# Reading a nanobody interface on a YbaB/EbfC protein

The target is a YbaB/EbfC DNA-binding family protein from Amycolatopsis: MAAEPDLRTSVPRRSTVQVSHSSHDGAISVVVSLDGQVRDLQLADTVSSRPAAQLAKDILECIHSAQALFDPGPATR

The starting binder is a nanobody: EVQLVESGGGLVQPGGSLTLSCAASGFTLSSYPMAWYRQAPGKKRELVAGIFSENMTAYMDSVKGRFTISRDNAKNSVYLQMNSLRAEDTAVYYCATFPGRNLWALLYQNAALWGQGTLVTVSS

In silico complex, binder last:
């Protein structure tokens, strides 16, 4: 239970927007909802040519790039 | 003279399709996040779709799979392809630009510039 949410701001009570992000070659695609959860991950067959450790890193970078949109960042008006 | 101009609105039957265009003048559109919003009669304006880069987009749940935002840098324009239209999609659609990549700016509608809007009516 989020009994102590950030009192400076309130997030929307329900995720109604999803962010989609794909790697440059399009081989890795992720969907992240407003609450930051990964909702979908799709891999093209071409990823099978990558070493497993490299693929894991590429997937995490893709996820983190999408999640970065949810960071508040510097205040802009 | 910096402006955004929407076009492509009109009357369409349920299940139909429309493509909205938003042309930018006075600045290079590809350097900034862009978004489409809509405002139905008596409702608050809401985010429909946003584009942060060729590979990073956002959609409201009710339009995902039906609407596609895209950008054509050569024409300095952003588009909203609307398929499988429903009566609830009836609204004035606006495009907007933002100074940086921040989903919260899009959600709170803190845009640097707004277009004048184009009307989409979905009616049988």
């Amino acid at each position: 239970m989020a009994a102590e949410p950030d009192l400076r701001t309130s997030v929307p009570r329900r995720s109604t927007v999803q962010v989609s992000h794909s790697s440059h070659d399009g081989a890795i695609s992720v969907v992240v909802s407003l609450d930051g959860q990964v909702r979908d991950l799709q891999l093209a067959d071409t990823v099978s040519s990558r070493p497993a450790a490299q693929l894991a890193k590429d997937i995490l970078e893709c996820i983190h790039s999408a999640q970065a949109l949810f960071d508040p960042g510097p205040a802009t008006r | 003279e910096v402006q955004l101009v929407e076009s492509g609105g009109g009357l369409v039957q349920p299940g139909g399709s429309l493509t909205l265009s938003c042309a930018a003048s006075g600045f290079t559109l590809s350097s900034y996040p862009m978004a489409w919003y809509r405002q139905a009669p008596g409702k608050k304006r809401e985010l429909v779709a946003g584009i942060f880069s060729e590979n990073m987009t956002a959609y409201m749940d009710s339009v995902k799979g039906r609407f596609t935002i895209s950008r054509d840098n050569a024409k300095n324009s952003v588009y909203l392809q609307m398929n499988s239209l429903r009566a609830e999609d009836t609204a004035v659609y606006y495009c907007a630009t933002f100074p940086g990549r921040n989903l919260w700016a899009l959600l709170y509608q803190n845009a640097a510039l707004w277009g004048q809007g184009t009307l989409v009516t979905v009616s049988s």

Numbering runs sequentially along each chain, without an antibody scheme. Every structure and binding effect here is a computational prediction, with no experimental measurement behind it.

The site combines an extended stretch of the target, T16 to S22, with a helix carrying S65, L69 and F70 and a loop carrying L34. The binder's CDR2 and adjoining framework run along the extended stretch through backbone hydrogen bonds. Binder F52 and M56 lean against the helix, while L103, W104 and L107 of CDR3 meet the nonpolar surface around target L34 and F70.

## The paired strand and the helix

Can we order Y59I/W104Y without fear of losing binding? Yes, predicted binding holds steady. Binder I59 keeps the backbone hydrogen bond with target Q18. The smaller ring at 104 still rests on target F70, but loses the bond to its backbone and the contact with target V11. Elsewhere, binder N55 gains a bond to target S22, and binder A58 leaves target V19. We keep the starting design.

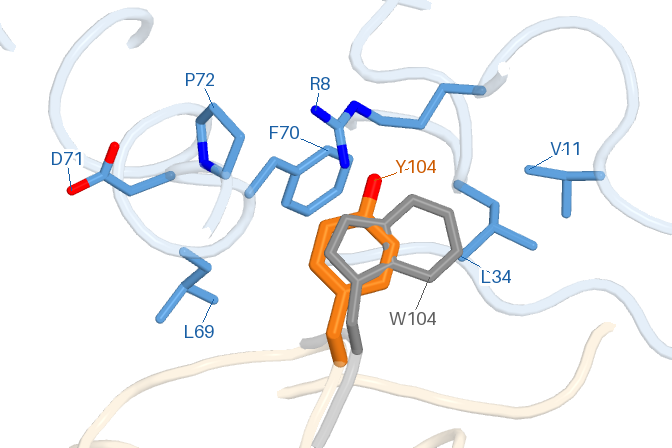
W104Y near target V11 and F70, with the old side chain gray, the new one orange and target residues blue. Only one of the repeated predictions is pictured each time, with dashes for its possible hydrogen bonds; the text goes by what most predictions agree on, which may be fewer bonds.

Does T57V loosen the binder's hold? No, the modelled hold is about the same. This CDR2 residue bonds to target S20 backbone to backbone, which the similarly sized valine can also do. The candidate is not adopted.

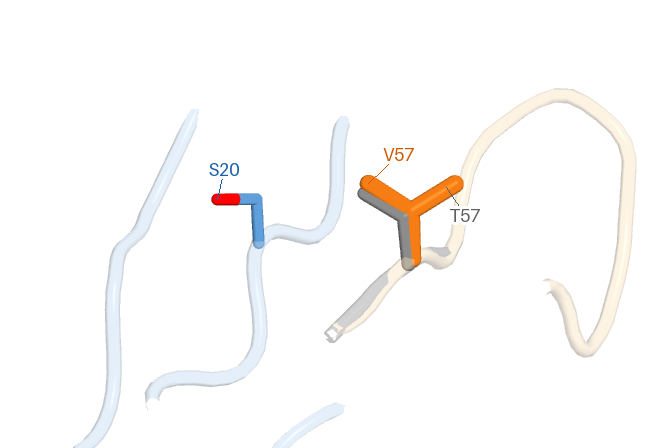
T57V beside target S20.

Which word fits binding after F52E, stronger or weaker? Weaker, by prediction. The phenylalanine lies against target L69, whereas glutamate only grazes it, and a charge is probably a poor partner for leucine. The pose shifts: binder Y37 and K44 reach target T9, but contacts with target S65, Q18 and the L69 backbone are lost.

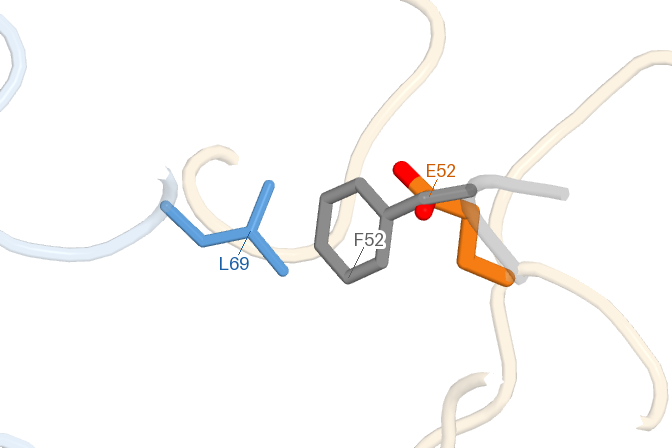
F52E beside target L69.

Should N102F bind worse than the best design so far? Yes, it is expected to. In CDR3, the asparagine skims target L69, D71 and P72, and phenylalanine skims only L69 and D71. The ring apparently finds no snug surface, though such faint contacts explain little.

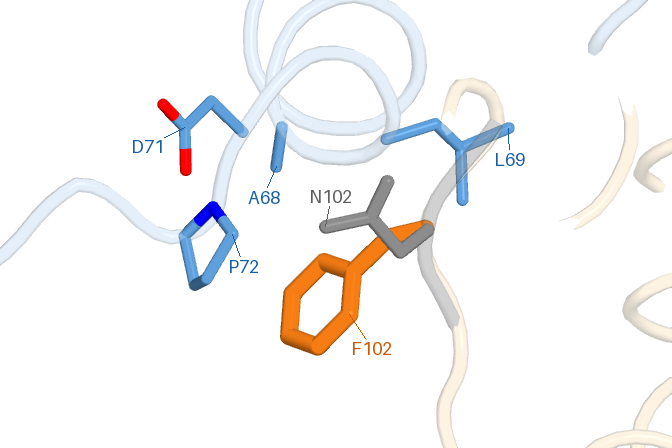
N102F near target L69, D71 and P72, with the old binder laid onto the new pose.

Is F52W/Y59A safe to order? Yes, binding is predicted to improve. Binder W52 still rests on target L69, and A59 retains the backbone bond with target Q18. The broader ring may cover the leucine better, but the contacts are unchanged and neither mutation can take the credit alone. Both are carried forward in the best design so far.

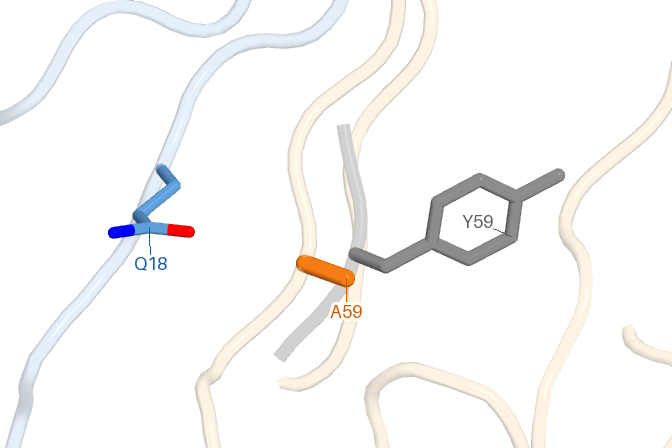
Y59A beside target Q18.

## CDR3 and the target's flanking segments

Does N102S/Y108N reduce the hold on the target? No, the computed hold hardly changes. In the best design so far, binder N102 bonds to the backbone of target D71, and serine gives that up. N108 loses the tyrosine's glancing contacts with target D6, L7 and S10, and binder L47 leaves target V17. These contacts seem dispensable here, but the candidate offers no gain and is set aside.

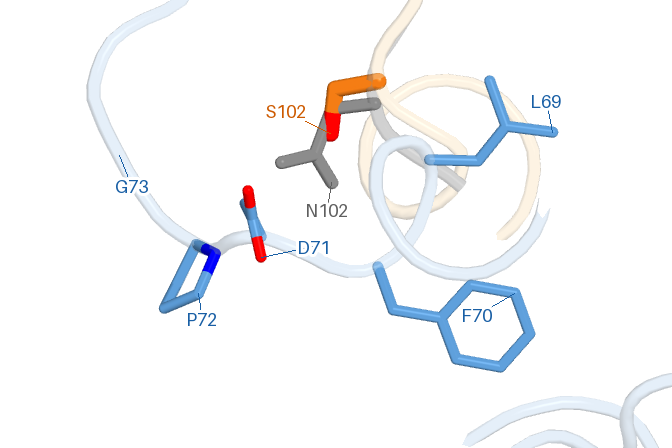
N102S near target L69, D71 and P72.

Stronger or weaker for T57L/N102R? Weaker, the prediction says. Binder L57 keeps the backbone bond with target S20, R102 trades the bond to target D71 for contact with P72, and binder M56 gains target A66. Serine lost that same bond without evident cost, so added bulk or charge may matter more, although we cannot say which mutation is responsible.

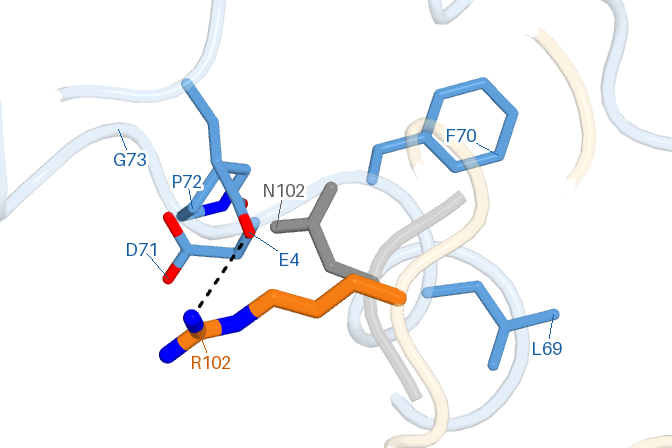
N102R near target D71 and P72.

Would Y108F fall below the best design so far? No, its predicted binding is about equal. Removing the hydroxyl ends the faint contacts with target D6, L7 and S10, which suggests that they contribute little. Tyrosine stays.

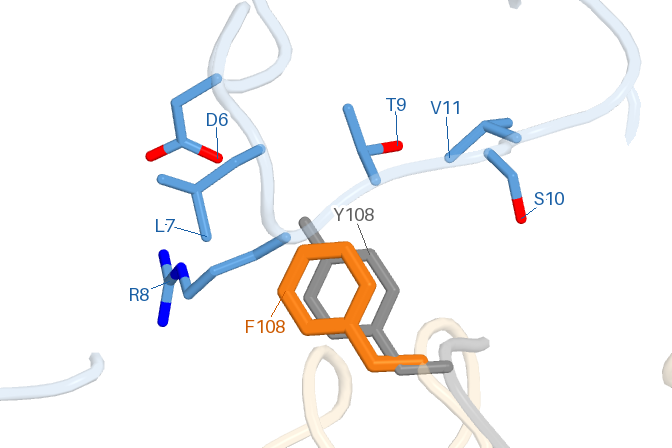
Y108F near target D6, L7 and S10.

## Around target L69 and along CDR3

Can we order W52T and count on keeping binding? No, predicted binding drops sharply. Tryptophan lies against target L69, but with threonine the binder cannot be placed reliably, so there are no new contacts to read. Together with F52E, this suggests that position 52 needs a large nonpolar face.

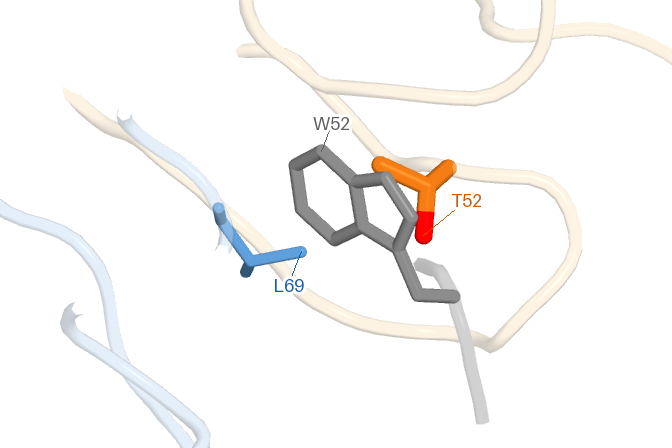
W52T with target L69.

Does Y108V weaken the grip? No, the modelled grip is much the same. Valine makes no lasting contact where tyrosine brushed target D6, L7 and S10. The ring seems as dispensable as its hydroxyl, and the best design so far stands.

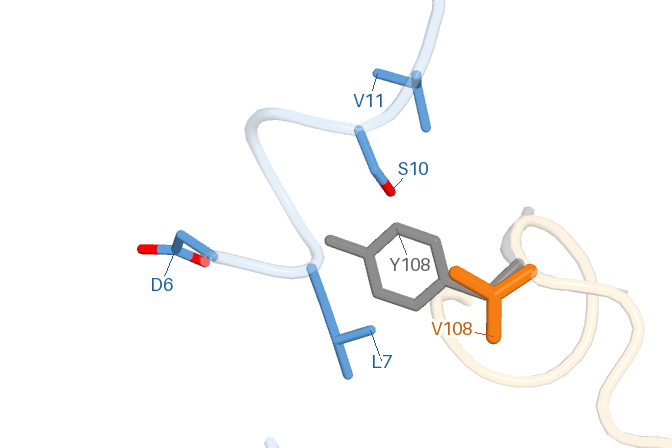
Y108V near target D6, L7 and S10.

Is binding stronger or weaker with N55G/M56A? Far weaker, as computed. Binder N55 bonds through its backbone to target H21 and S22, and glycine loses that attachment, perhaps through added flexibility. A56 still meets target H21 but lacks methionine's reach to S65 and L69. Binder A58 also leaves target V19. Either mutation, or both, could account for the drop.

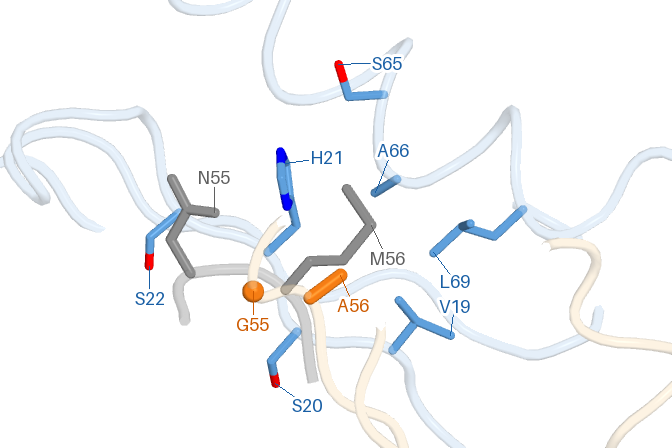
N55G/M56A near target H21, S22, S65 and L69.

Should we expect R101W to bind worse than the best design so far? Yes, it is predicted to be worse. Arginine and tryptophan both merely graze target L69 from this CDR3 position, so the contacts do not explain the result.

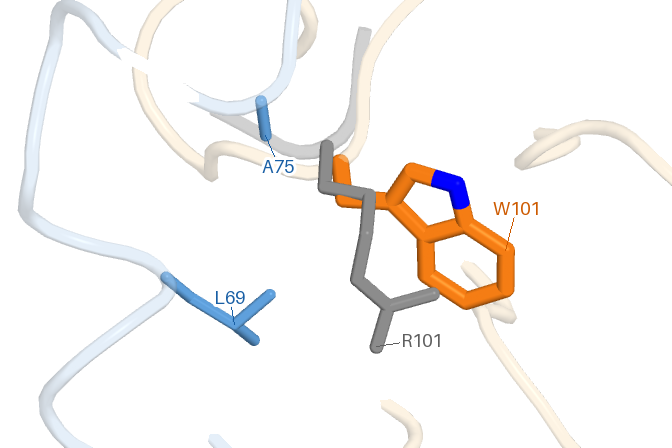
R101W near target L69 and A75.

## The patch at target L34 and F70, and the strand beside it

Could we order L107V without sacrificing binding? Yes, binding is expected to improve. Leucine presses against target L34, while the shorter valine hardly reaches it. Less contact does not itself explain a gain, though a smaller side chain might let neighbouring CDR3 residues settle better. L107V joins F52W/Y59A in the best design so far.

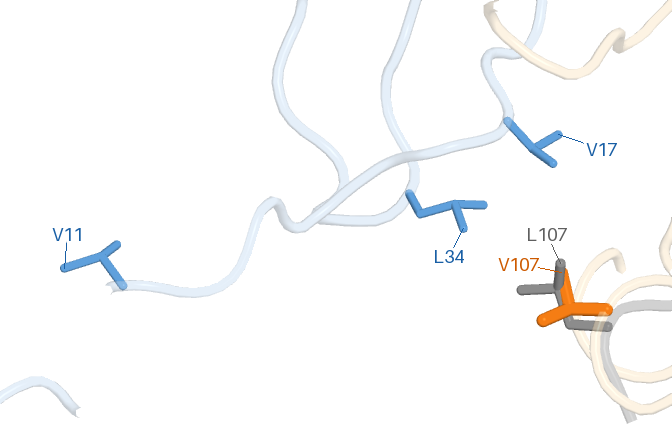
L107V near target V11, V17 and L34.

Does L103E lessen the binder's hold? Yes, the predicted hold is reduced. Leucine nestles among target V19, L34, L69 and F70 and bonds to the L69 backbone, whereas glutamate only brushes L69. This greasy patch probably cannot compensate a charge for the water it would shed. Binder W104 loses its bond to target F70 and binder N102 leaves target P72, while new contacts appear at target T9, S10 and Q18.

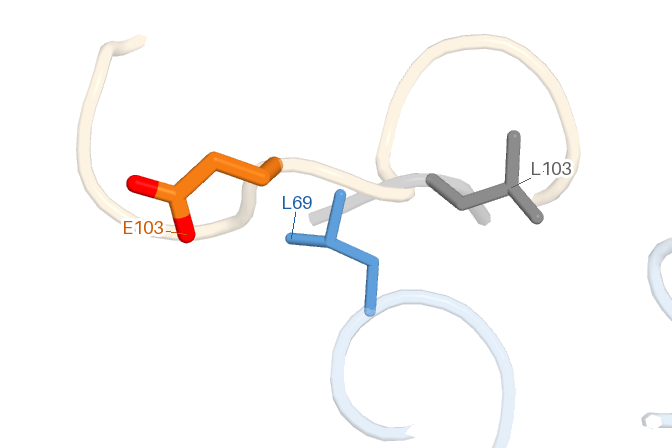
L103E beside target L69, with the old binder laid onto the new pose.

Which is it for L103W/W104S, stronger or weaker? Much weaker, in the prediction. W103 keeps the backbone bond and target L34 and F70, but exchanges packing against V19 and L69 for V17. Serine at 104 loses the tryptophan's contacts with target L34 and F70, including the hydrogen bond. New contacts with target V11 and P12 apparently do not compensate, and the two mutations' effects cannot be separated.

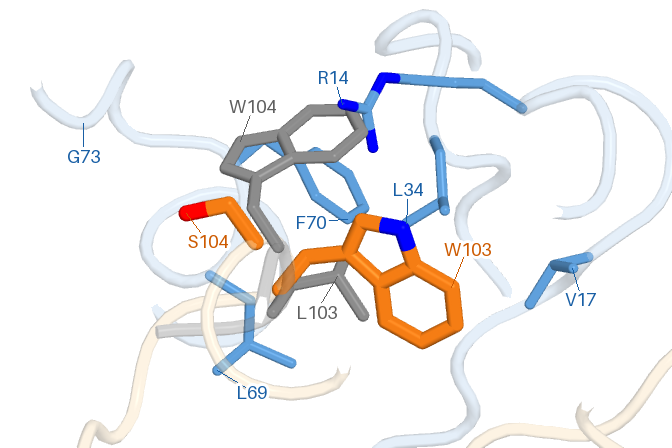
L103W/W104S near target V17, L34, L69 and F70, with the old binder laid onto the new pose.

Would M56L/L103F bind less well than the best design so far? Yes, its computed binding is worse. Binder L56 retains target H21 and L69 but misses S65. F103 retains target L69 and F70 but loses V19, L34 and the backbone bond. Both replacements are nonpolar, so shape probably matters at one or both positions.

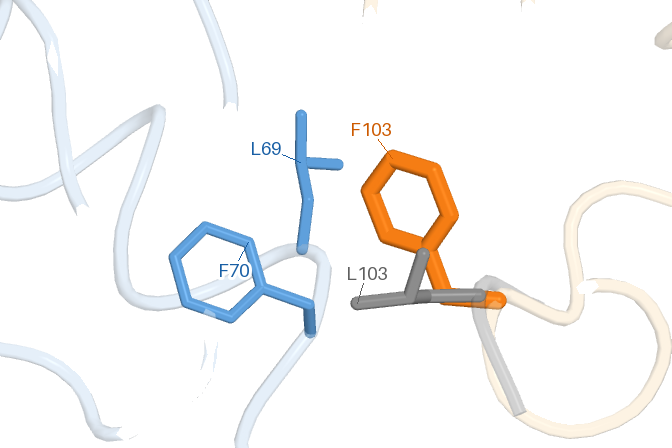
L103F near target L69 and F70, with the old binder laid onto the new pose.

Can T57I/A59Y be ordered without worry? No, predicted binding drops. The backbone bonds to target S20 and Q18 both survive, leaving no explanation in the contacts. The result would fit a benefit from alanine at 59, but equally a cost from extra bulk at 57.

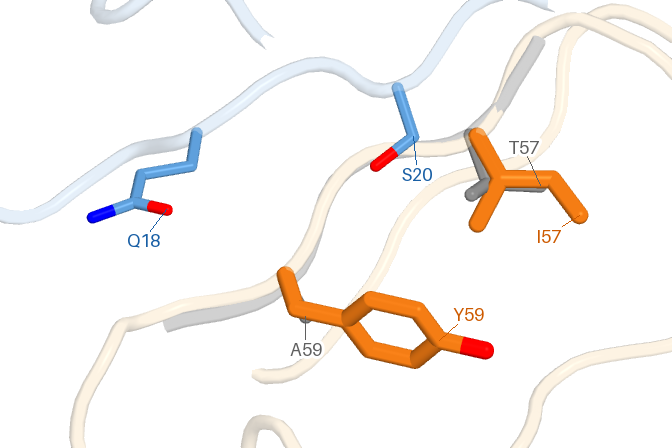
T57I/A59Y beside target Q18 and S20, with the old binder laid onto the new pose.

Does A58Y/N102S reduce the hold? Yes, the modelled hold is greatly reduced. Beforehand, binder A58 sits against target V19 and binder N102 against target P72; afterwards, no dependable arrangement emerges. Since N102S was tolerated in another pairing, crowding by tyrosine is the likelier cause, though A58Y is never tested alone.

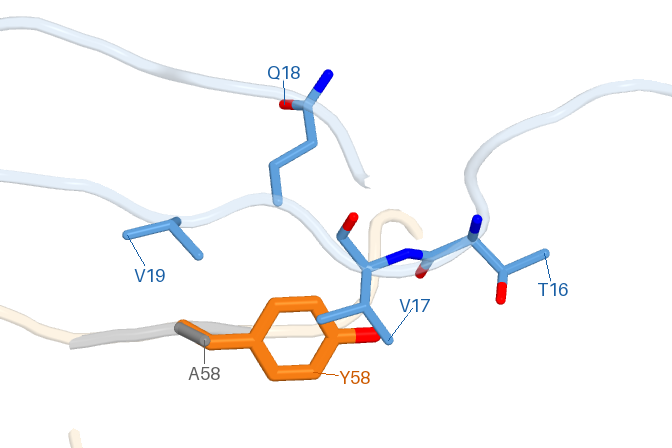
A58Y near target T16 to V19, with the candidate laid onto the earlier design's pose.

Would you call binding with L103Y stronger or weaker? Far weaker, by prediction. Tyrosine keeps leucine's partners and adds both packing and a hydrogen bond with target V17. However, binder A59 loses its backbone bond with target Q18, and binder N102 leaves target P72. The longer side chain may disturb the strand pairing, so local gains can mislead.

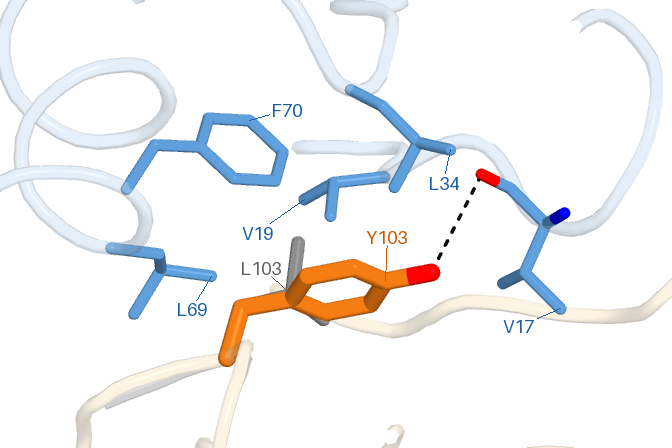
L103Y among target V17, V19, L34, L69 and F70, with the old binder laid onto the new pose.

## The whole interface

The best design overall carries F52W/Y59A/L107V. It is predicted to bind better than the start, and its interface is modelled with confidence.

Its sequence is: EVQLVESGGGLVQPGGSLTLSCAASGFTLSSYPMAWYRQAPGKKRELVAGIWSENMTAAMDSVKGRFTISRDNAKNSVYLQMNSLRAEDTAVYYCATFPGRNLWALVYQNAALWGQGTLVTVSS

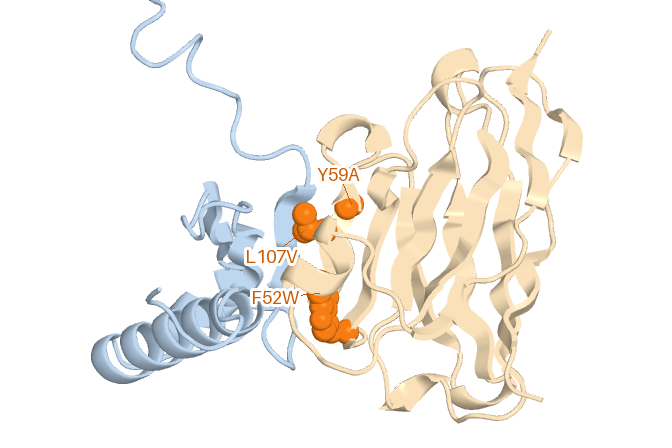
The final complex, with the target pale blue, the binder pale orange and the side chains of F52W/Y59A/L107V as orange spheres.

What does this target want from a binder? The predictions favor backbone pairing of binder positions 55, 57, 59 and 61 with target S22, S20, Q18 and T16. Along that edge they favor keeping N55, threonine or valine at 57, and alanine at 58. Alanine at 59 is supported in company with W52.

Against the helix and neighbouring patch, they favor an aromatic at binder position 52, methionine at 56, leucine at 103 and an aromatic at 104, although the evidence for 55, 56, 58 and 104 comes from paired mutations. Valine is preferred to leucine at 107, and 108 is permissive.

The predictions argue against glutamate at binder positions 52 and 103, threonine at 52, tryptophan at 101, bulky residues at 58 and 102, and trimming 55 and 56 together. They also disfavor aromatic rings at 103, even one that adds contacts of its own.